Target, a SpoIIAA-like protein from Comamonas (the sequence may be one domain of it): MTCDLQRWPLVRSVYDQAMDLQHYSSQLDNWALWLARKEPFALLRIYRSAAALQHPEGSAPLAKAWLQNTVPRLKGAVMAMATVVPASEYETLKQFPAGKLLGINAELFVEEAEAMDWLTAQMAAYAAQH

Starting binder, an antibody Fv with its heavy and light variable domains: VH: QVQLTESGPGLVAPSQSLSITCTVSGFSLTDYNVHWVRQPPGKGLEWLVVIVSDGYTKYNSALKSRLSISKDNSKSQVFLKMNSLQTDDTAMYYCARLSASGYWGQGTTLTVSS VL: DIELTQSPATLSVTPGDSVSLSCRASQSVNTRLHWYQQKSHESPRLLIKYASILMSGIPSRFSGSGSGTDFTLSINSVETEDFGMYFCQQNYDKKATFGGGTKLEIK

Structure prediction before any mutation:
Amino acid sequence: MTCDLQRWPLVRSVYDQAMDLQHYSSQLDNWALWLARKEPFALLRIYRSAAALQHPEGSAPLAKAWLQNTVPRLKGAVMAMATVVPASEYETLKQFPAGKLLGINAELFVEEAEAMDWLTAQMAAYAAQH
Amino acid sequence: QVQLTESGPGLVAPSQSLSITCTVSGFSLTDYNVHWVRQPPGKGLEWLVVIVSDGYTKYNSALKSRLSISKDNSKSQVFLKMNSLQTDDTAMYYCARLSASGYWGQGTTLTVSS
Amino acid sequence: DIELTQSPATLSVTPGDSVSLSCRASQSVNTRLHWYQQKSHESPRLLIKYASILMSGIPSRFSGSGSGTDFTLSINSVETEDFGMYFCQQNYDKKATFGGGTKLEIK
């Protein structure tokens, strides 16, 4: 897992492999760091394998606690979120939209270039409204 | 500068196969999806197939049994093959980068006639 | 499969009129709906991406709205160069489904 903040307000996170519970917890904690900047941001999440999409055993209580603490803080803080997944996983994951779960503007992609194009357009639209 | 250029046979007899090449420049086929779309004379646009940057393919369900797509990333070429041509396959054939990019080739005309 | 239904099939107007073209999806495509213009003997030209984002170089008299299943392309004060075919296209299911088109023609 890598997280790149060099292009803030664009946050780019890359996930290559299955995470253990400690890494899963650390990636959830990154959201607190981003929110602490008190500046709206956009998020590009890139999952390069089906294994990277798997949730580690024991993660459900962590995910539940994170949702309860974090979702109320996302409105007005997240301009948009684009998630890039392997093409073989796209149709399955589209049935479980993260945007509805988090209450944010989010879309699912198989092509990083399209995800960036969409995200750039959403950031520009956000800036025009604010 | 992004460009897509189609190259095909022009005239083909019924029951034969179509082979069309799309040559791209200004971008890598490992970064972008390429689509094939056709348009019969005086009619609308019909999507045929996509090849995703990673090689995954998805076909128009009605035509899937007759279509295949492949690419050569190092030559910047995408290949469309369609078998068992009939006269109603007569159309302009386009390759395009459609993922909100809107780059189209000029198209190549296929006429299926005896 | 997702189907796109465009209406009307033909719009006959005088230059200076304002018009709206409809595109309806059989299931939600979120905002992954795009509008193309095609003039005679030309390749399609992308006007609007993601329902409402105007492409660079497209006149401001064009606008798009909608999300989910119902989408509208509006042309404020039609000009003579605007006559031609208009197609909506979605890529929510990784296919590039097109609507049947609306012909904009001079009255």

Binder residues carry the prefix H: or L: for heavy or light chain; residues without a prefix belong to the target. Numbers run sequentially along each chain, so they are not Kabat numbers.

The site combined helices, strands and loops. Its most striking feature was acid: Glu91, Glu107, Glu111, Glu114 and Asp117 all lay within it. Among them sat a few greasier or aromatic surfaces, namely Tyr90, Phe109, Val110 and Trp118, along with small residues such as Ala87, Ser88, Ala113 and Ala121. Lys94 supplied a lone positive charge.

In the starting model, L:Arg32 in CDR-L1 formed salt bridges with Glu107 and Glu114, and L:Lys49 in the framework paired with Asp117. L:Tyr50 in CDR-L2 lay against Trp118, while L:Tyr92 in CDR-L3 held Tyr90 and Lys94. On the heavy chain, H:Asn33 in CDR-H1 and H:Ser99 in CDR-H3 engaged Glu111, H:Tyr56 in CDR-H2 covered Ala87 and Ser88, and H:Lys58 paired with Glu91.

Every structure and every binding effect described here was computed, the effects coming from a structure prediction model's scoring of the interface; nothing was measured, and whether any of these designs really binds is unknown. Each mutant was compared with the incumbent, the best design up to that point.

### L:Tyr50Lys

The first mutation fell in CDR-L2, where L:Tyr50 stacked its bulk against Trp118. Lysine swapped that aromatic ring for a flexible, positively charged chain, with Glu114 and Asp117 nearby.

The result was a large predicted loss, and the starting design remained the incumbent. The model could not place Lys50 with confidence. Losing the aromatic surface over Trp118 probably cost more than a positive charge could repay.

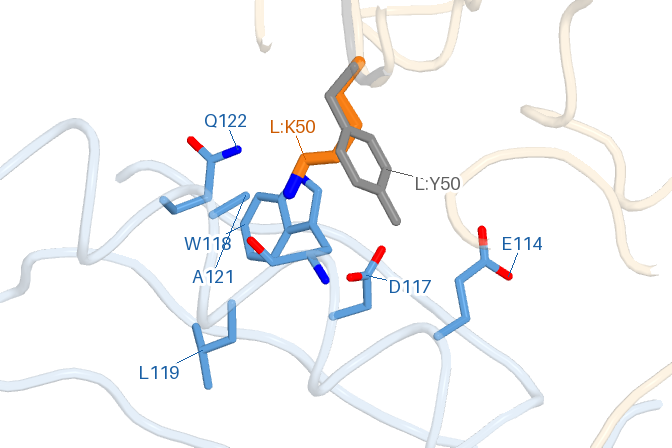
Close-up of L:Tyr50Lys, with the old side chain in gray, the new one in orange and the target's Glu114, Asp117, Trp118, Leu119, Ala121 and Gln122 in blue. In every panel, a dashed line is a polar contact in that particular model; the text goes by what most predictions agree on, which may be fewer bonds.

### H:Ala100Pro / L:Asp93Ser

This mutant changed both CDR3 loops. H:Ala100 made only marginal contact with Asp117, and L:Asp93 skirted Tyr90, Glu91 and Lys94.

Predicted affinity was much higher, so the double mutant became the incumbent. Pro100 now rested against Asp117, Ser93 stayed at the edge near Glu91 and Lys94, and H:Lys58 lost its salt bridge with Glu91. Removing a negative charge from beside Glu91 may have helped, but the two mutations came together and their shares cannot be separated.

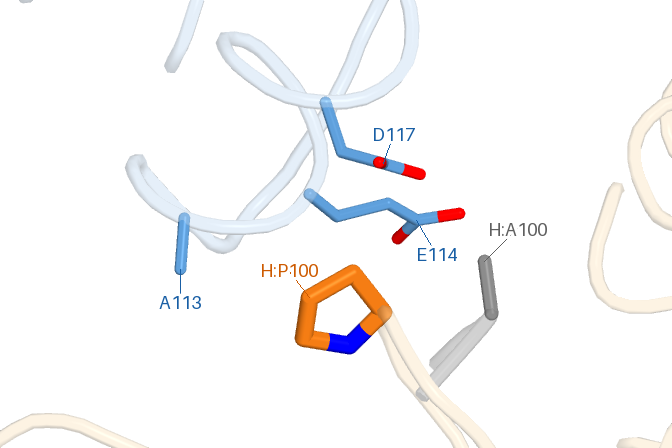
Close-up of H:Ala100Pro beside the target's Ala113, Glu114 and Asp117.

### H:Asp54His / H:Ser99Asp

In the incumbent, H:Asp54 in CDR-H2 came only marginally near Ala87, while H:Ser99 in CDR-H3 packed against Glu114.

This mutant was far less likely to bind, by the model, and the incumbent stayed. His54 found no steady partner, and Asp99 still sat against Glu114. The heavy chain also lost H:Asn33's backbone hydrogen bond to Glu111, H:Val52's contact with Ala87 and H:Tyr56's with Ser88, despite new polar contacts from the light chain. Repulsion between Asp99 and Glu114 is a likely contributor, though His54 may share the blame.

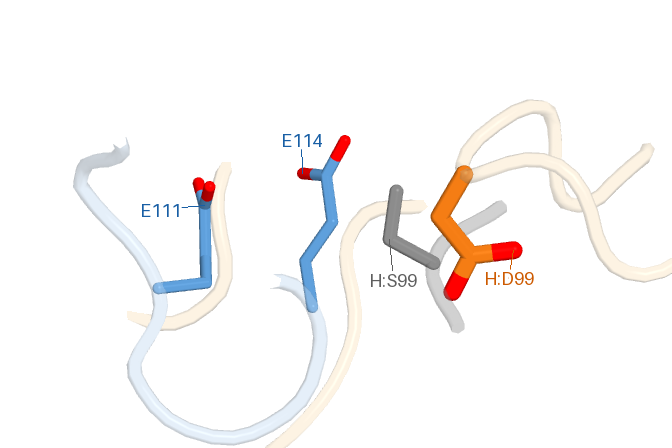
Close-up of H:Ser99Asp with the target's Glu111 and Glu114.

### L:Tyr92Trp

L:Tyr92, in CDR-L3, made backbone hydrogen bonds to Tyr90 and Lys94 and laid its ring against Lys94. Tryptophan kept the aromaticity and added size.

The mutation was predicted to be very harmful, and the incumbent was retained. Yet Trp92 preserved all of those local contacts. The losses lay elsewhere: H:Ser99 left Glu114, L:Asn30 lost a hydrogen bond to Glu107, and L:Tyr50 lost one to Asp117. The larger side chain may have disturbed the fit, but the contacts do not fully account for so large a drop.

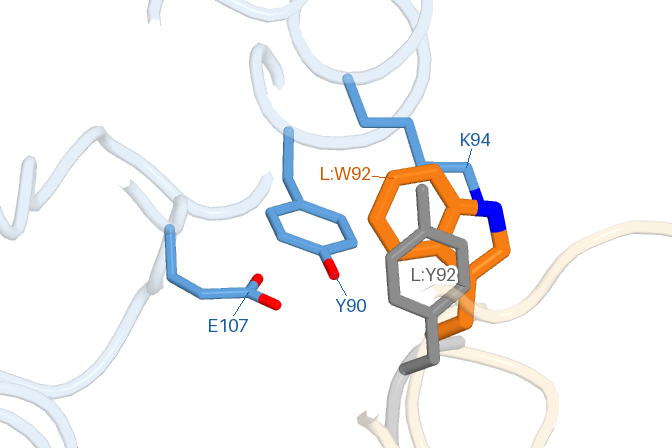
Close-up of L:Tyr92Trp with the target's Tyr90, Lys94 and Glu107.

### H:Asn33Arg / L:Tyr50Met

H:Asn33 made a backbone hydrogen bond to Glu111 and packed on it. L:Tyr50 now hydrogen-bonded to Asp117 as well as covering Trp118. The pair of mutations brought a positive charge to CDR-H1 and a flexible, nonpolar chain to CDR-L2.

Predicted affinity was essentially level, so the incumbent stood. Arg33 added salt bridges with Glu111 and Glu114, but L:Arg32 gave up its own with Glu114, L:Asn91 lost a hydrogen bond there, and Met50 only grazed Trp118. One positive charge seems to have taken over from another at Glu114, leaving little net change; the separate effects remained unknown.

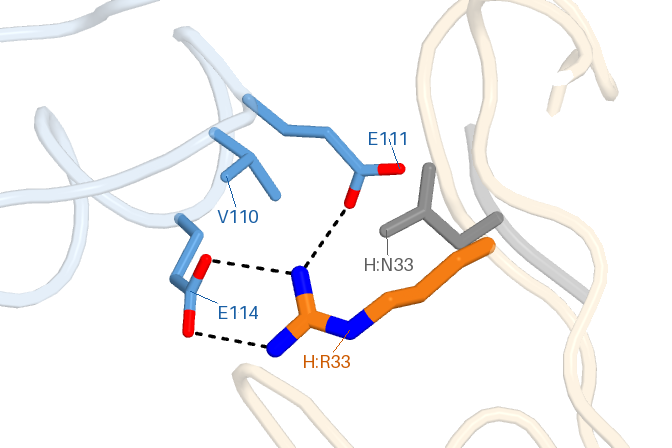
Close-up of H:Asn33Arg with the target's Val110, Glu111 and Glu114.

### L:Arg32Lys

L:Arg32 was the light chain's most connected side chain: salt bridges with Glu107 and Glu114, a hydrogen bond to the backbone of Leu108, and packing on Glu107 and Phe109. Lysine kept the charge in a different shape.

The model gave a plain predicted loss, and the incumbent held. Lys32 kept most of these contacts and even gained a hydrogen bond to Tyr90, but its salt bridge with Glu114 was gone. Arginine's broader charged group is probably better suited to serving two acids at once.

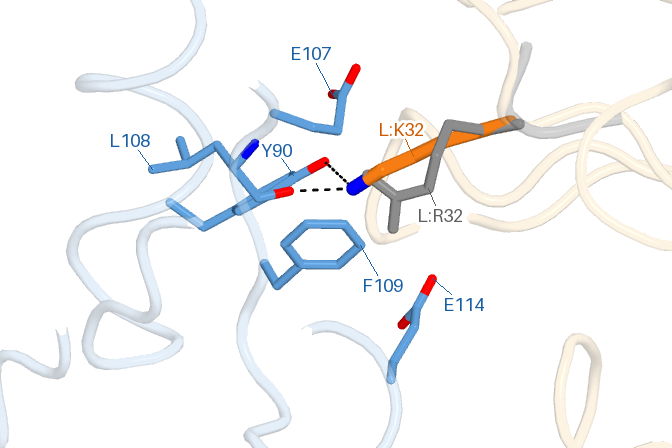
Close-up of L:Arg32Lys with the target's Tyr90, Glu107, Leu108, Phe109 and Glu114.

### H:Asp54Asn / L:Tyr92Phe

Both mutations were small. Asparagine removed the charge of H:Asp54, which lay marginally near Ala87; phenylalanine removed only the hydroxyl of L:Tyr92, the residue holding Tyr90 and Lys94.

Together they were predicted to diminish binding severely, and the incumbent was kept. Asn54 had no steady contact, and Phe92 lost its backbone hydrogen bond to Lys94. H:Asn33, H:Val52 and H:Tyr56 lost the same contacts as in the H:Asp54His / H:Ser99Asp mutant. That overlap hints that the charge at H:54 mattered, but neither mutation was isolated.

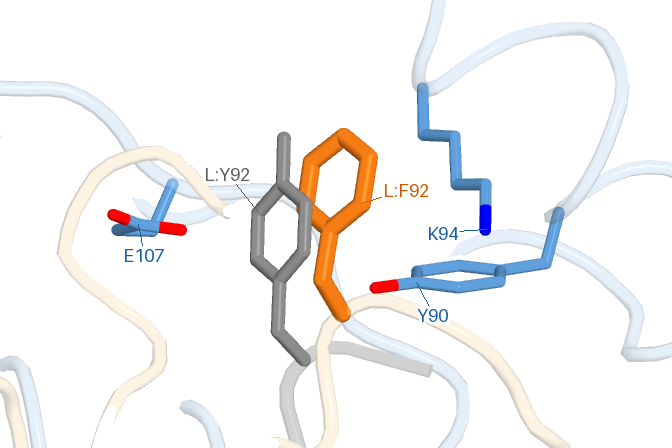
Close-up of L:Tyr92Phe with the target's Tyr90, Lys94 and Glu107.

### H:Ser99Asn / L:Tyr50Ser

Here H:Ser99, packed against Glu114, became a larger amide, and L:Tyr50, with its contacts to Asp117 and Trp118, shrank to serine.

A large predicted loss followed, leaving the incumbent in place. Neither new side chain could be positioned with confidence. Serine is too small to replace tyrosine's surface over Trp118, which probably hurt, although the part played by Asn99 is unclear.

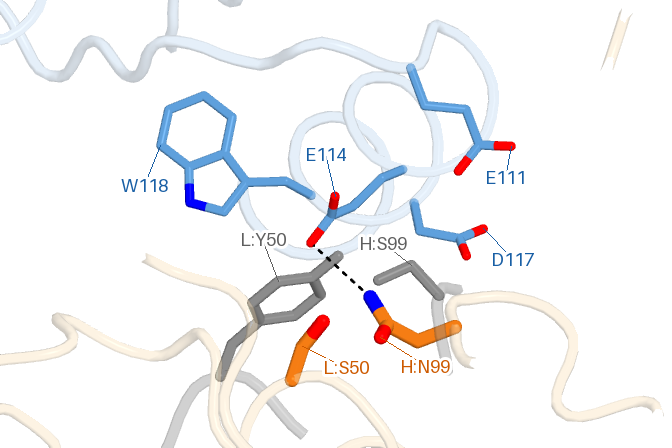
Close-up of H:Ser99Asn and L:Tyr50Ser with the target's Glu111, Glu114, Asp117 and Trp118.

### H:Asn33Ser

This single mutation returned to CDR-H1, where H:Asn33 gave Glu111 a backbone hydrogen bond and some packing. Serine was smaller but still polar.

It was predicted to be helpful, a plain gain, and the mutant became the incumbent. Ser33 kept the backbone hydrogen bond and added another hydrogen bond to Glu111. H:Val52 now packed on Val110 and Glu111, and H:Ser53 offered Glu111 a backbone hydrogen bond, while H:Ser99's packing on Glu114 and L:Tyr50's bond to Asp117 disappeared. The smaller side chain may have let CDR-H2 settle closer.

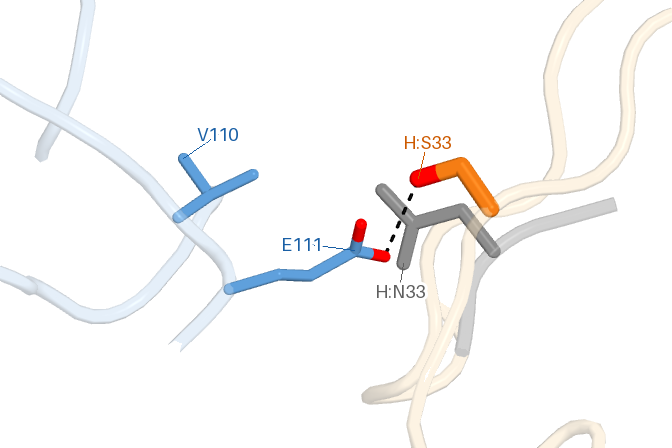
Close-up of H:Asn33Ser with the target's Val110 and Glu111.

### H:Ser33Arg

Arginine now appeared at H:33 alone, replacing the serine that hydrogen-bonded to Glu111.

Predicted affinity was far lower, and the incumbent stayed. On paper the contacts looked rich: Arg33 kept the backbone hydrogen bond, packed on Glu111, and formed salt bridges with Glu111 and Glu114. Its bulk may have cost more than those charge pairs returned, but the listed contacts do not show how.

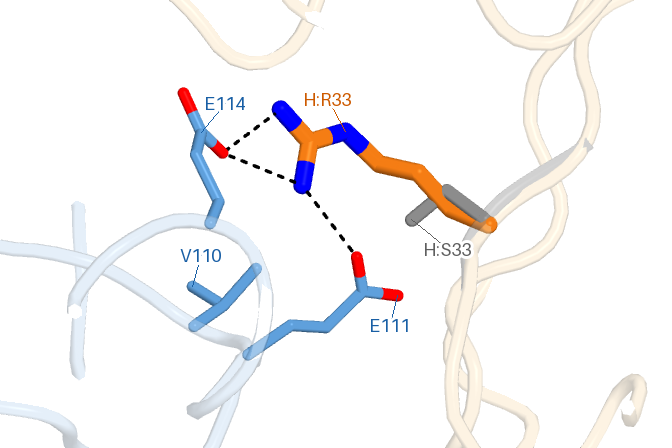
Close-up of H:Ser33Arg with the target's Val110, Glu111 and Glu114.

### H:Asp31Phe

H:Asp31, also in CDR-H1, sat at the margin near Glu111 and Ala113. Phenylalanine exchanged its charge for a large aromatic ring.

The mutation was predicted to be harmless, with no real change, so the incumbent was not replaced. Phe31 remained just as marginal, which probably explains why so drastic a swap mattered so little.

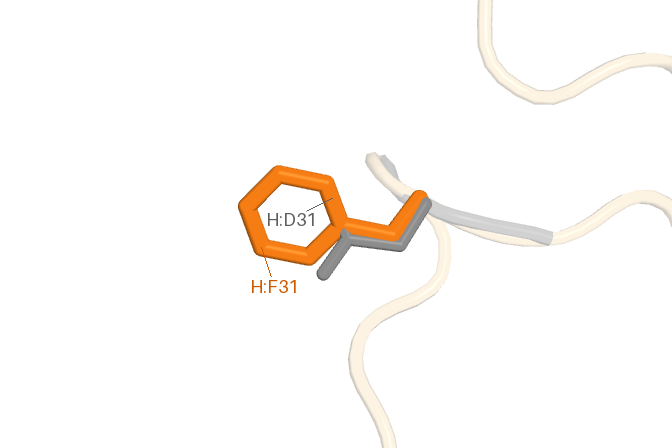
Close-up of H:Asp31Phe, where no target residue lies close enough to be drawn.

### L:Tyr50Lys, on the new background

The first mutation was now tried in the improved design, where L:Tyr50 packed on Trp118 and hydrogen-bonded to Glu114.

Again the mutant was much less likely to bind, by the model, and the incumbent remained. Lys50 once more had no confident placement. As before, the missing aromatic surface is the likeliest reason.

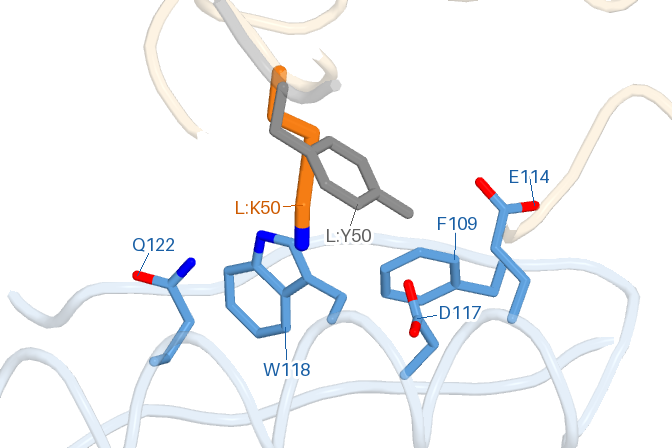
Close-up of L:Tyr50Lys in the later design, with the target's Phe109, Glu114, Asp117, Trp118 and Gln122.

### H:Tyr56Leu / L:Ile53Glu

H:Tyr56 in CDR-H2 packed on Ala87 and Ser88; L:Ile53 in CDR-L2 came marginally near Ala121 and Gln122. One mutation removed a ring, the other introduced a negative charge.

The pair brought a plain predicted loss, and the incumbent was retained. Leu56 still covered Ala87 and Ser88, and Glu53 gained a hydrogen bond to Gln122, but H:Val52 no longer packed on Val110 and Glu111. That lost packing may have contributed; which mutation caused it was not resolved.

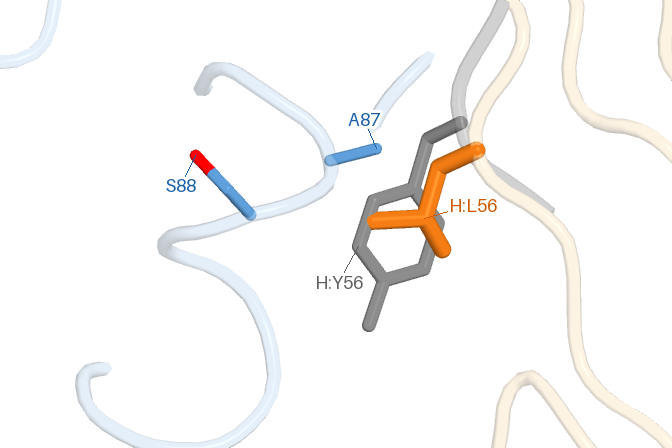
Close-up of H:Tyr56Leu with the target's Ala87 and Ser88.

### H:Pro100His / L:Tyr50Glu

H:Pro100 packed on Glu114, while L:Tyr50 hydrogen-bonded to the same glutamate and covered Trp118. The mutations introduced histidine and glutamate, respectively.

Predicted affinity was plainly lower, and the incumbent kept its place. His100 reached Glu114, Asp117 and Trp118, and Glu50 still packed on Trp118 but lost the hydrogen bond to Glu114. L:Arg32 lost two hydrogen bonds, and L:Lys49 lost its salt bridge with Asp117. Another negative charge in this acidic area was probably unfavorable, though the histidine's effect was not separated.

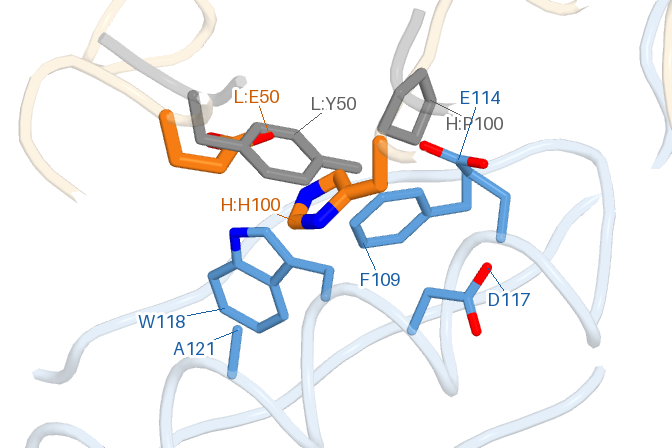
Close-up of H:Pro100His and L:Tyr50Glu with the target's Phe109, Glu114, Asp117, Trp118 and Ala121.

### H:Asp54Tyr

In this incumbent, H:Asp54 made a hydrogen bond to the backbone of Ala87. Tyrosine offered a hydroxyl on a much larger, uncharged side chain.

The mutation was predicted to be very harmful, and the incumbent stood. Tyr54 kept the bond to Ala87, added one to the backbone of Val110, and packed on Ala87. However, H:Val52 lost its packing on both residues, and L:Arg32 lost its hydrogen bond to Tyr90. The bulky ring probably displaced H:Val52.

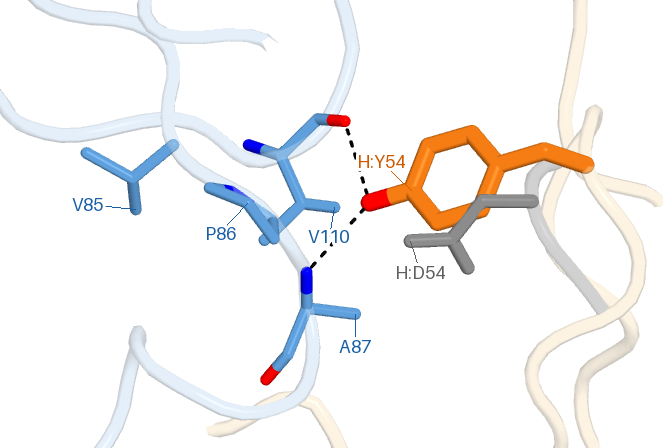
Close-up of H:Asp54Tyr with the target's Val85, Pro86, Ala87 and Val110.

### H:Asp31Glu

This mutation lengthened the side chain of marginal H:Asp31 while keeping its negative charge.

Binding was predicted to be practically unchanged, and the incumbent remained. Glu31 stayed at the fringe near Glu111 and Ala113, apparently too lightly engaged for its length to matter.

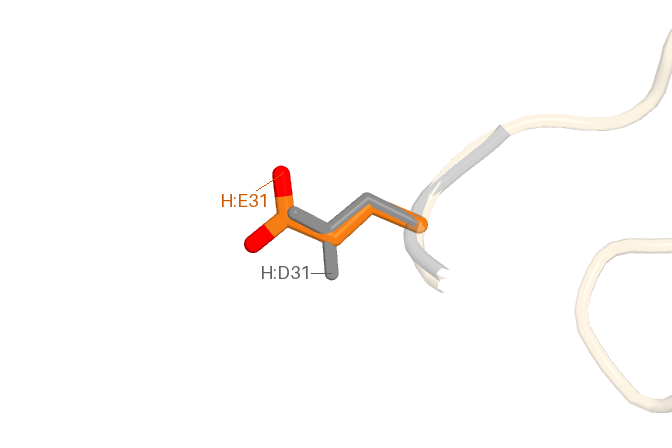
Close-up of H:Asp31Glu, where no target residue lies close enough to be drawn.

### H:Asp31Lys / H:Pro100Ser

The last mutant reversed the charge at H:Asp31 and replaced H:Pro100, which packed on Glu114, with a small polar residue.

The model saw no meaningful gain or loss, so the incumbent was kept. Lys31 remained marginal, and Ser100 only skimmed Glu114 and Asp117. The proline's packing may therefore have been worth little, although two small opposing effects could also have cancelled.

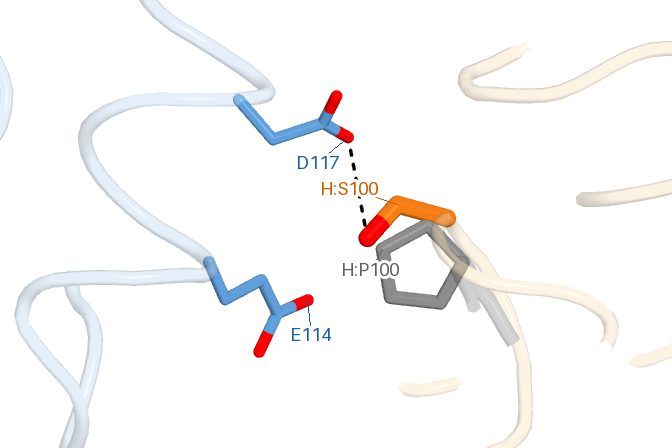
Close-up of H:Pro100Ser with the target's Glu114 and Asp117.

### The final design

The overall best was the H:Asn33Ser mutant, which also carried H:Ala100Pro and L:Asp93Ser. Its predicted affinity was far higher than the starting design's: VH: QVQLTESGPGLVAPSQSLSITCTVSGFSLTDYSVHWVRQPPGKGLEWLVVIVSDGYTKYNSALKSRLSISKDNSKSQVFLKMNSLQTDDTAMYYCARLSPSGYWGQGTTLTVSS VL: DIELTQSPATLSVTPGDSVSLSCRASQSVNTRLHWYQQKSHESPRLLIKYASILMSGIPSRFSGSGSGTDFTLSINSVETEDFGMYFCQQNYSKKATFGGGTKLEIK

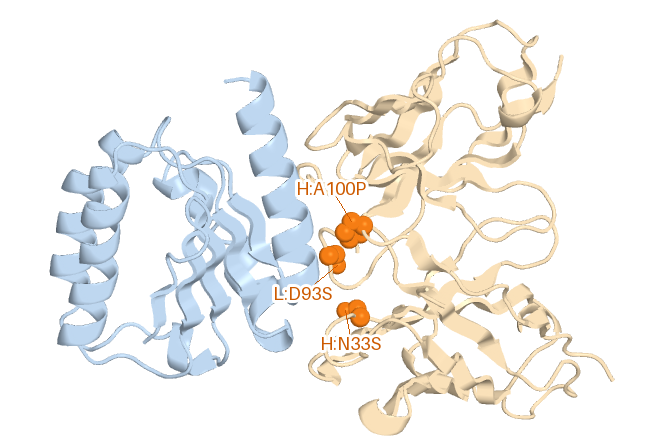
The whole final complex, with the target in pale blue, the binder in pale orange and the side chains that differ from the start as orange spheres.

### What this target wanted from a binder

The predictions favored a binder that answered the acidic surface with well-placed positive charge. L:Arg32 was the clearest case: it bridged Glu107 and Glu114, and even lysine was a poorer substitute. L:Lys49, paired with Asp117, fitted the same pattern but was never mutated. Positive charge was not a universal remedy, however, since arginine at H:33 and lysine at L:50 each brought large predicted losses when tested alone.

L:50 favored tyrosine, whose ring covered Trp118. Lysine failed there twice in the model; serine and glutamate also accompanied losses, but in double mutants. Methionine appeared only in a mutant that came out level, so its own effect is open. L:92 favored tyrosine too: tryptophan alone was costly, and phenylalanine was costly alongside a second mutation.

Facing Glu111, H:33 favored a small polar side chain, with serine ahead of asparagine. H:54 favored aspartate. Tyrosine there was harmful by itself, while the histidine and asparagine results were shared with other mutations. H:Ser99 is best left alone for now, since both of its replacements came in mutants with large losses, though neither was isolated.

Some positions seemed more forgiving. H:31 accepted aromatic and negative side chains without noticeable change, and probably lysine as well. H:100 may accept proline or serine. The benefit of proline there, and of serine at L:93, remains a joint result. For further designs, the predictions favor preserving the arginine, the two light-chain tyrosines and the compact heavy-chain contact with Glu111, while avoiding bulk at H:33 and H:54 and being wary of added negative charge near Glu114 and Asp117.